# Side-chain mutations in a minibinder for UPF0122 protein DCS38_05135

The target is UPF0122 protein DCS38_05135 from Eubacteriales.

Target sequence: MSKNLEMSLLLDFYGQMLTPKQRDVMELYYYEDLSLAEIAEHENITRQGVHDFIKRSEQILSDLENKLMLAEKFSRLSSSLAEISSIADRICAESGQKSKKIYNDSCRIKEIISITQNFI

Starting binder sequence: DEEERIRSFLRDVLSELDDNDDDDDDDDVDDIVDLILDQDFTLEFLSSMADYAAEQDDERAQRVADIVRAVRRSLL

A model of the two together, with the target as the first chain:
Amino acid sequence: MSKNLEMSLLLDFYGQMLTPKQRDVMELYYYEDLSLAEIAEHENITRQGVHDFIKRSEQILSDLENKLMLAEKFSRLSSSLAEISSIADRICAESGQKSKKIYNDSCRIKEIISITQNFI
Amino acid sequence: DEEERIRSFLRDVLSELDDNDDDDDDDDVDDIVDLILDQDFTLEFLSSMADYAAEQDDERAQRVADIVRAVRRSLL
Repeated sequence: MSKNLEMSLLLDFYGQMLTPKQRDVMELYYYEDLSLAEIAEHENITRQGVHDFIKRSEQILSDLENKLMLAEKFSRLSSSLAEISSIADRICAESGQKSKKIYNDSCRIKEIISITQNFI
Repeated sequence: DEEERIRSFLRDVLSELDDNDDDDDDDDVDDIVDLILDQDFTLEFLSSMADYAAEQDDERAQRVADIVRAVRRSLL
């Protein structure tokens, strides 16, 4: 079973909703990068048991994301904020303070972005 | 009374969790999320419910608090 970077993100959002055992196994696999054999030894279960545990936990995280969309909303918001920040930087550079209104608007946009980024 | 509604709902949810003796049964989290979403609770009510559940000395109530918080975040 290959490790999935998207699944690591889902674990960030939903890991506290898993049972303690599920969370421990998933953290060992995705955060600690342990092999199935290493996890099996650590948890005193079979390698196949670890595989089944991870597979089931992955399904739960996927189902939660399908219902709640927290990771997708975060990703889309982060991308939008990065683009807006880039546009604001370009406006500031191109204006060179030629217009007080344009300069003030650019500064306000950057301020709003900074505030918004502190919430995500 | 809103506090009584919270206690009643939480008791029903925890009763559902108590029907499972094995913590390996993870089907309950999906069912709990569906149940909460079906109720159309306000953001304020969800916040109060999460706080109440987090104050209980019960691991399953702590998990319910986390679930309620995640649902609330999804509605923002």

All structures and outcomes described here are model predictions, and none is an experimental result.

## Binder helices 2 and 4 around target Leu68

Round 1 mutates the starting binder's Asp34 to Ser in helix 2 and Arg73 to Leu in helix 4. The variant is predicted to be a stronger binder. Ser34 replaces a salt bridge to target Lys67 with a hydrogen bond, Leu73 keeps the contact with target Leu70, and binder Val33 now reaches target Leu64. Leucine plausibly suits a nonpolar neighbour better than arginine does, although neither mutation is tested alone. This design becomes the template, the basis for further mutations.

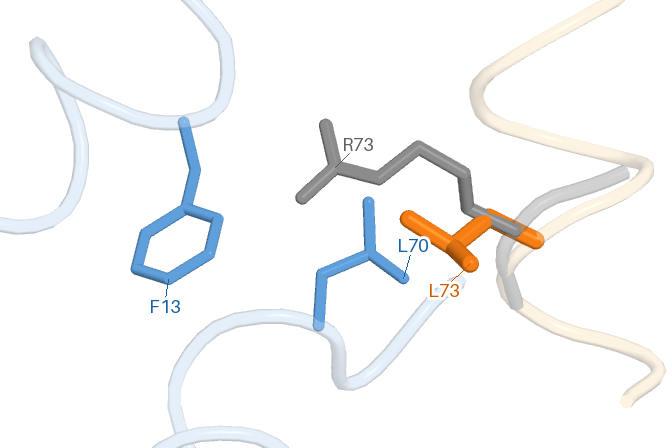
Arg73 to Leu, with the old side chain in gray, the new one in orange, and target Phe13 and Leu70 in blue. Dashes in these pictures mark polar contacts in a single prediction; the text goes by what most predictions agree on, which may be fewer bonds.

Round 2 changes Val33 to Arg and Arg63 to Pro. In the model, this appears to leave the binder far worse at binding, and the template stands. The variant cannot be placed reliably, so any explanation rests on the old contacts. Val33 nestles against target Leu64, Lys67 and Leu68, while Arg63 hydrogen-bonds to the backbone of target Met17 and Leu18. A charge in the largely nonpolar patch could be disruptive, as could a proline that removes those bonds and strains helix 4.

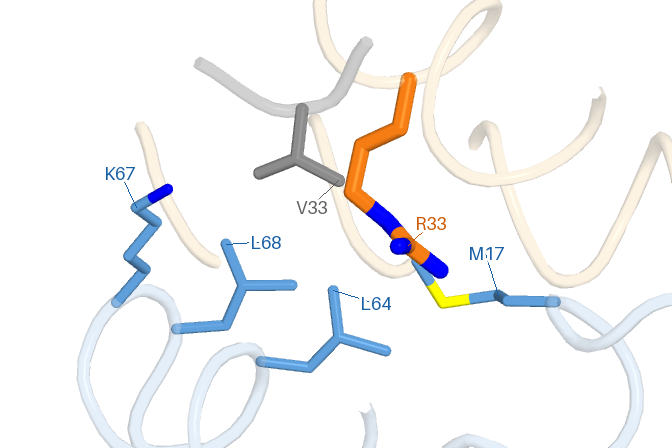
Val33 to Arg, superimposed on the template's pose, with target Met17, Leu64, Lys67 and Leu68.

Round 3 mutates Ser74 to Gln and the terminal Leu76 to Pro. Against the template, the variant is expected to bind far more weakly. Ser74 lies against target Leu68 and shares a backbone hydrogen bond with target Lys73, whereas Leu76 has no consistent partner. Glutamine may fit poorly here, but the variant's position is too uncertain to show this.

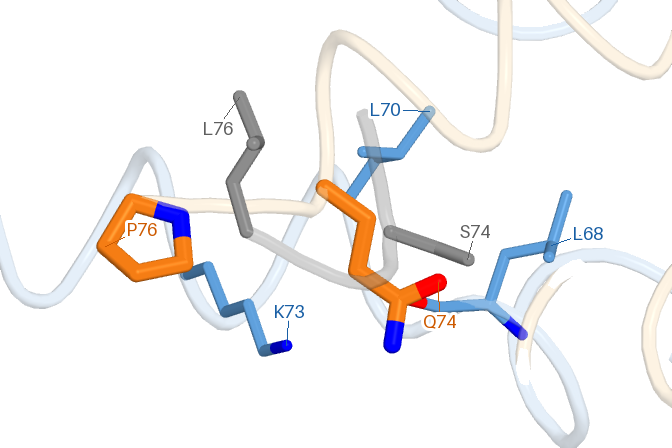
Ser74 to Gln and Leu76 to Pro, with target Leu68, Leu70 and Lys73.

Round 4 pairs Ser74 to Gln with Asp28 to Gln in helix 2. Predicted affinity falls sharply relative to the template. Gln74 keeps the serine's contacts, and position 28 has no steady partner before or after. However, binder Val33 loses its packing with target Leu64, as does binder Ala70 with target Met17. The longer side chain at 74 may keep the helices from seating closely.

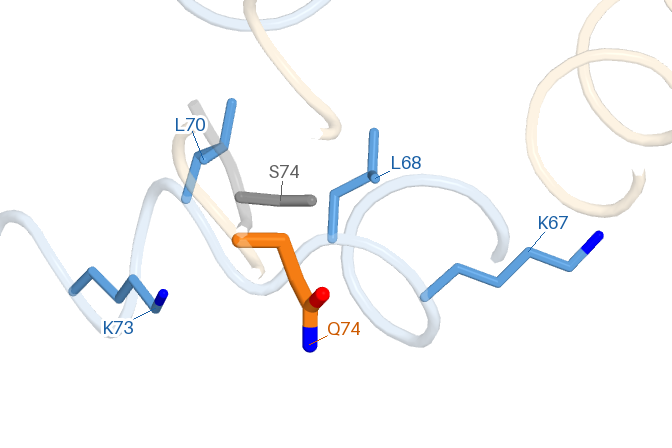
Ser74 to Gln, with target Lys67, Leu68, Leu70 and Lys73.

Round 5 introduces Asp28 to Thr and Ser74 to Leu. Computationally, this binder compares very unfavorably with the template, and no dependable pose emerges. Leucine might seem a natural partner for target Leu68, yet all three variants that enlarge Ser74 fare badly. This suggests a size limit, though each carries a second mutation.

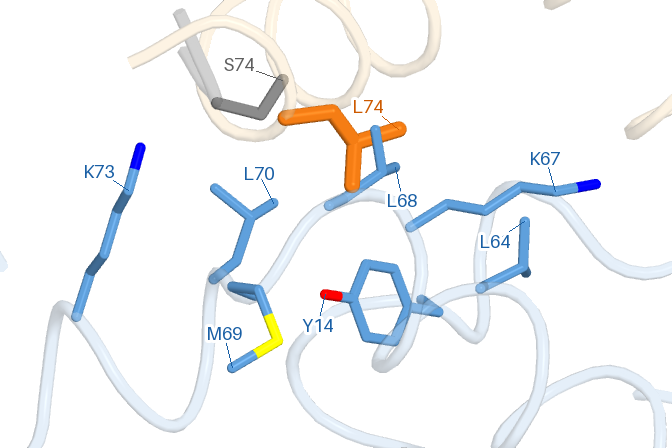
Ser74 to Leu, overlaid on the template's pose, with target residues including Lys67, Leu68, Leu70 and Lys73.

Round 6 changes Val33 to Leu and Leu75 to Phe. Modelled binding is much weaker, with no trustworthy placement of the binder. Leu75 only grazes target Lys73, whereas Val33 sits among target Leu64, Lys67 and Leu68. Crowding at position 33 is therefore the likelier cause, and would fit the arginine result too.

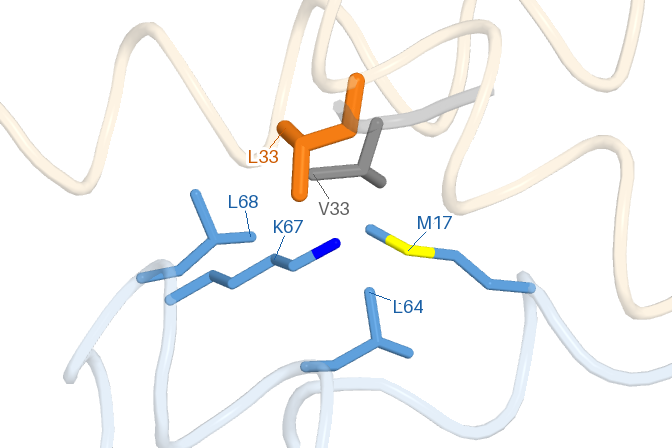
Val33 to Leu, with target Met17, Leu64, Lys67 and Leu68.

Round 7 mutates Leu37 to Ile in helix 2 and Ala70 to Ser in helix 4. The variant is a weaker predicted binder, so the round 1 template remains. Ile37, like the leucine, only brushes target Leu68, while Ser70 loosens the alanine's contact with target Met17. Its hydroxyl may be poorly accommodated among the nonpolar target residues Met17, Leu68 and Leu70.

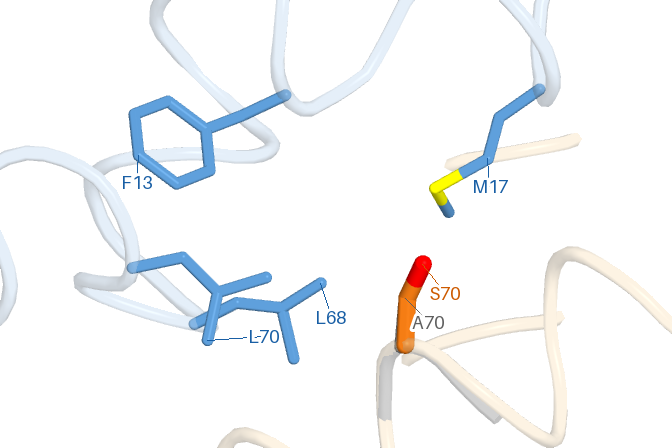
Ala70 to Ser, with target Phe13, Met17, Leu68 and Leu70.

## Contacts around target Gln16 and Lys67

Round 8 changes Ser34 to Ala and, in helix 4, Asp66 to Asn. In the model, the binder appears no better or worse, and neither mutation is kept. Ala34 gives up the hydrogen bond to target Lys67, Asn66 adds one to the backbone of target Gln16, and binder Val29 gains contact with target Leu64. These changes may cancel, or may each matter little.

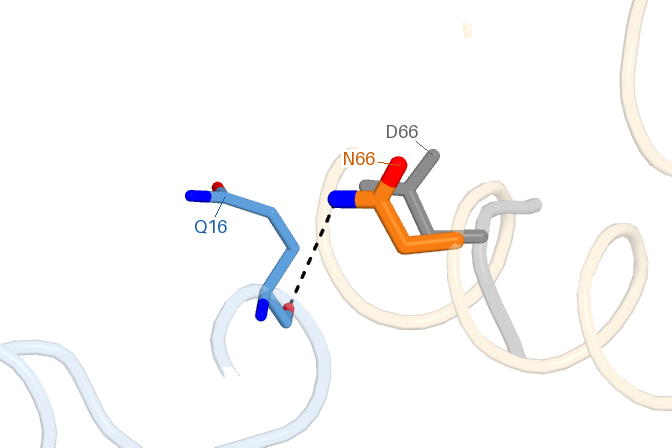
Asp66 to Asn, beside target Gln16.

Round 9 combines Asp25 to Glu, in the loop before helix 2, with Asp66 to Ala. Set against the template, the variant is predicted to bind more tightly, and it becomes the new template. Glu25 abandons the aspartate's salt bridge to target Lys21 and its contact with target Phe53, and binder Ala70 eases away from target Met17. Ala66 still rests on target Gln16, while binder Val29 and Glu59 gain packing with target Leu64 and Pro20, respectively. The new packing may outweigh the losses, but the contacts do not settle why.

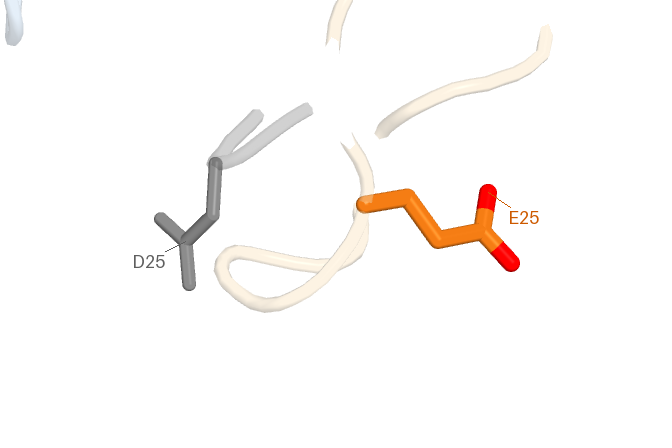
Asp25 to Glu, with the old binder superimposed on the new pose and no target residue near enough to draw.

Round 10 mutates Asp30 to Gly and Ser34 to Pro, both in helix 2. Computed affinity roughly matches that of the template, which is retained. The salt bridge from Asp30 to target Lys67 gives way to a backbone hydrogen bond, Pro34 makes no lasting contact, and binder Arg63 gains packing with target Met17. Side-chain bonds to this lysine thus seem dispensable.

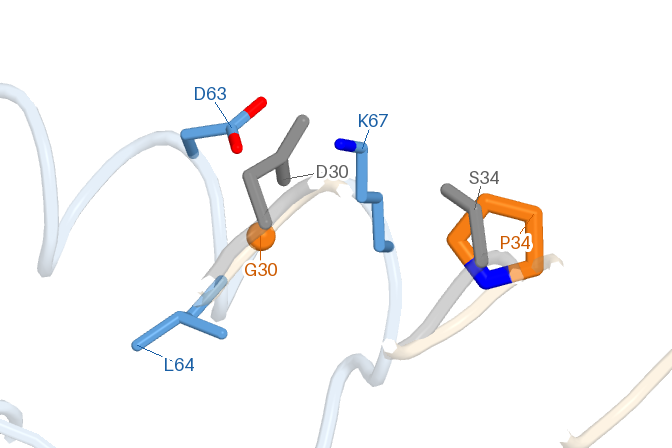
Asp30 to Gly and Ser34 to Pro, with target Asp63, Leu64 and Lys67.

Round 11 changes Asp30 to Val and Ala70 to Gly. Computationally, this binder compares favorably with the template and replaces it. Val30 trades the salt bridge for packing across target Asp63, Leu64 and Lys67, although binder Val29 and Val33 lose contact with target Leu64 and Lys67, respectively. Gly70 keeps the alanine's faint contacts. Valine plausibly helps by covering nonpolar surface and removing a negative charge near target Asp63, but a contribution from glycine cannot be excluded.

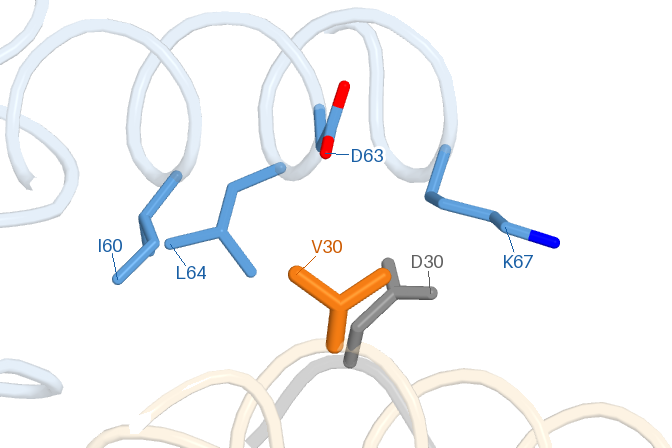
Asp30 to Val, with target Ile60, Asp63, Leu64 and Lys67.

## The binder's acidic loop and helix 4

Round 12 introduces Glu25 to Phe in the loop and Val68 to Ala in helix 4. Predicted binding is about the same, and the template stays. Glu25 only skims target Arg56, Phe25 finds no regular partner, and binder position 68 has none with either side chain.

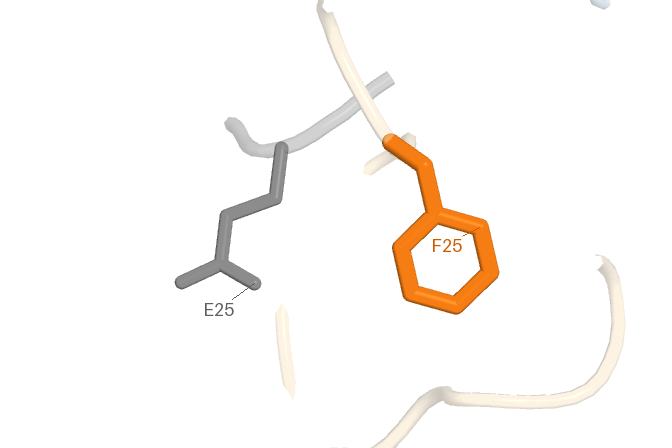
Glu25 to Phe, with no target residue within drawing range.

Round 13 pairs Glu25 to Phe with Arg7 to Lys in helix 1. The variant is modelled as an about equally effective binder and is not adopted. Position 7 has no stable target contact in either form. This time Phe25 lies against target Asp52, Phe53 and Arg56, but a contact seen in only one of two variants probably offers little anchorage.

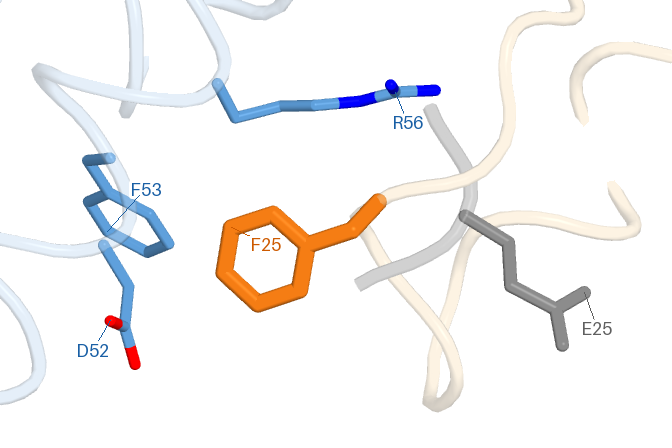
Glu25 to Phe, with target Asp52, Phe53 and Arg56.

Round 14 mutates Asp24 to Gly and Leu75 to Lys. In the model, these appear to leave binding essentially unchanged, and the template is kept. Asp24 grazes target Arg56, and Gly24 extends that light contact to target Gln22 and Phe53. Lys75, like the leucine, scarcely reaches target Lys73. Both positions seem peripheral.

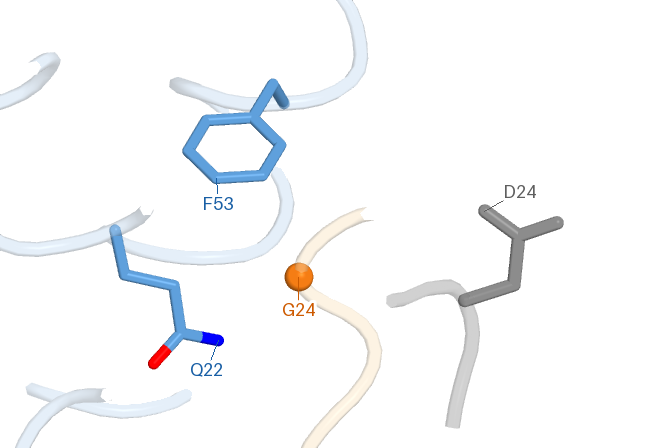
Asp24 to Gly, with the old binder overlaid on the new pose, near target Gln22 and Phe53.

Round 15 changes Glu25 to Leu and Leu73 to Ile. Compared with the template, the variant is expected to bind far more weakly and is set aside. The binder shifts, losing the light contacts of position 25 with target Arg56 and of position 73 with target Leu70 and Lys73. Since position 25 tolerates phenylalanine, suspicion falls on isoleucine, whose branching near the backbone may suit helix 4 poorly. Such faint contacts do not themselves explain so large a loss.

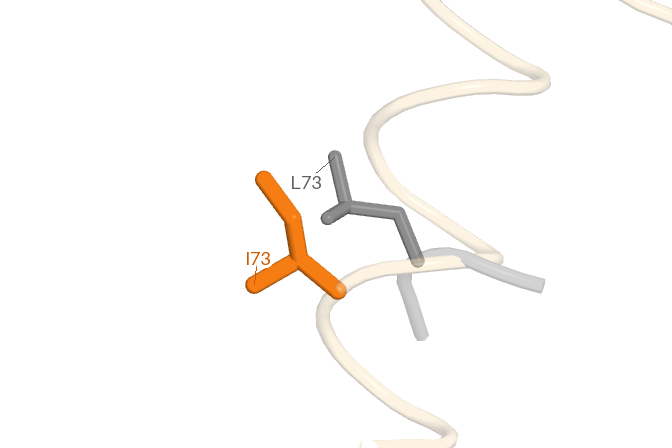
Leu73 to Ile, with the old binder superimposed on the new pose and no target residue close enough to show.

Round 16 mutates Arg63 to Tyr and Gly70 to Phe. Predicted affinity decreases, and the template stands. Tyr63 keeps the hydrogen bond to the backbone of target Met17 but loses the arginine's contacts with target Leu18 and Thr19. Phe70 presses against target Tyr14, Gln16 and Met17, and binder Asp26 and Asp27 form salt bridges with target Arg56. Yet binder Glu59 and Ala66 lose their hold on target Pro20 and Gln16, suggesting that the aromatic rings displace helix 4.

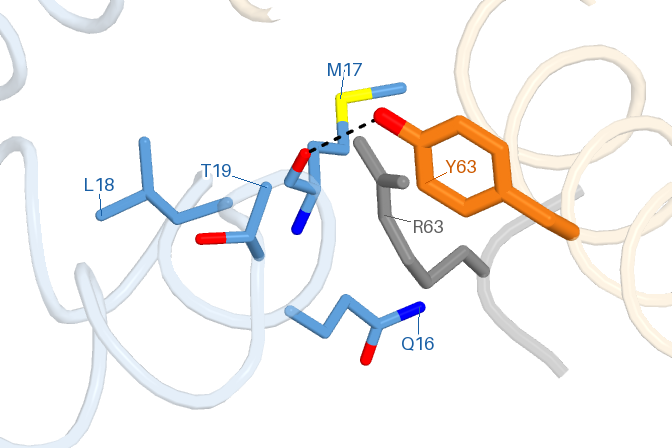
Arg63 to Tyr, with target Gln16, Met17, Leu18 and Thr19.

## The interface as a whole

The best design is the round 11 template, which carries Asp25 to Glu, Asp30 to Val, Asp34 to Ser, Asp66 to Ala, Ala70 to Gly and Arg73 to Leu. It is predicted to bind far better than the starting binder, and its interface is modelled with confidence.

Final binder sequence: DEEERIRSFLRDVLSELDDNDDDDEDDDVVDIVSLILDQDFTLEFLSSMADYAAEQDDERAQRVAAIVRGVRLSLL

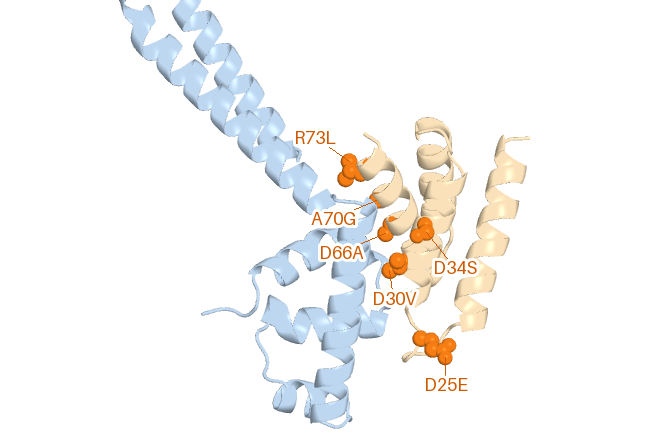
The final complex, with the target in pale blue, the binder in pale orange, and side chains that differ from the start as orange spheres.

The predictions favor a binder that lays compact nonpolar side chains over target Met17, Leu64 and Leu68. Binder Val29, Val30, Val33 and Leu37 supply these from helix 2, joined by Ile67 from helix 4. Along helix 4, they favor arginine at 63 to bond with the backbone of target Met17 and Leu18, small residues at 66 and 70, leucine at 73, and serine at 74 against target Leu68. Binder Asp26, Glu59 and Leu76 add contacts with target Gln22, Pro20 and Lys73, respectively, while salt bridges to target Lys21 and Lys67 appear unnecessary.

The changes to avoid are larger side chains at binder positions 33, 70 and 74, replacement of Arg63, and probably isoleucine at 73. Because every mutation is tested alongside another, these preferences remain inferences, but together they point to close seating of both helices over added bulk.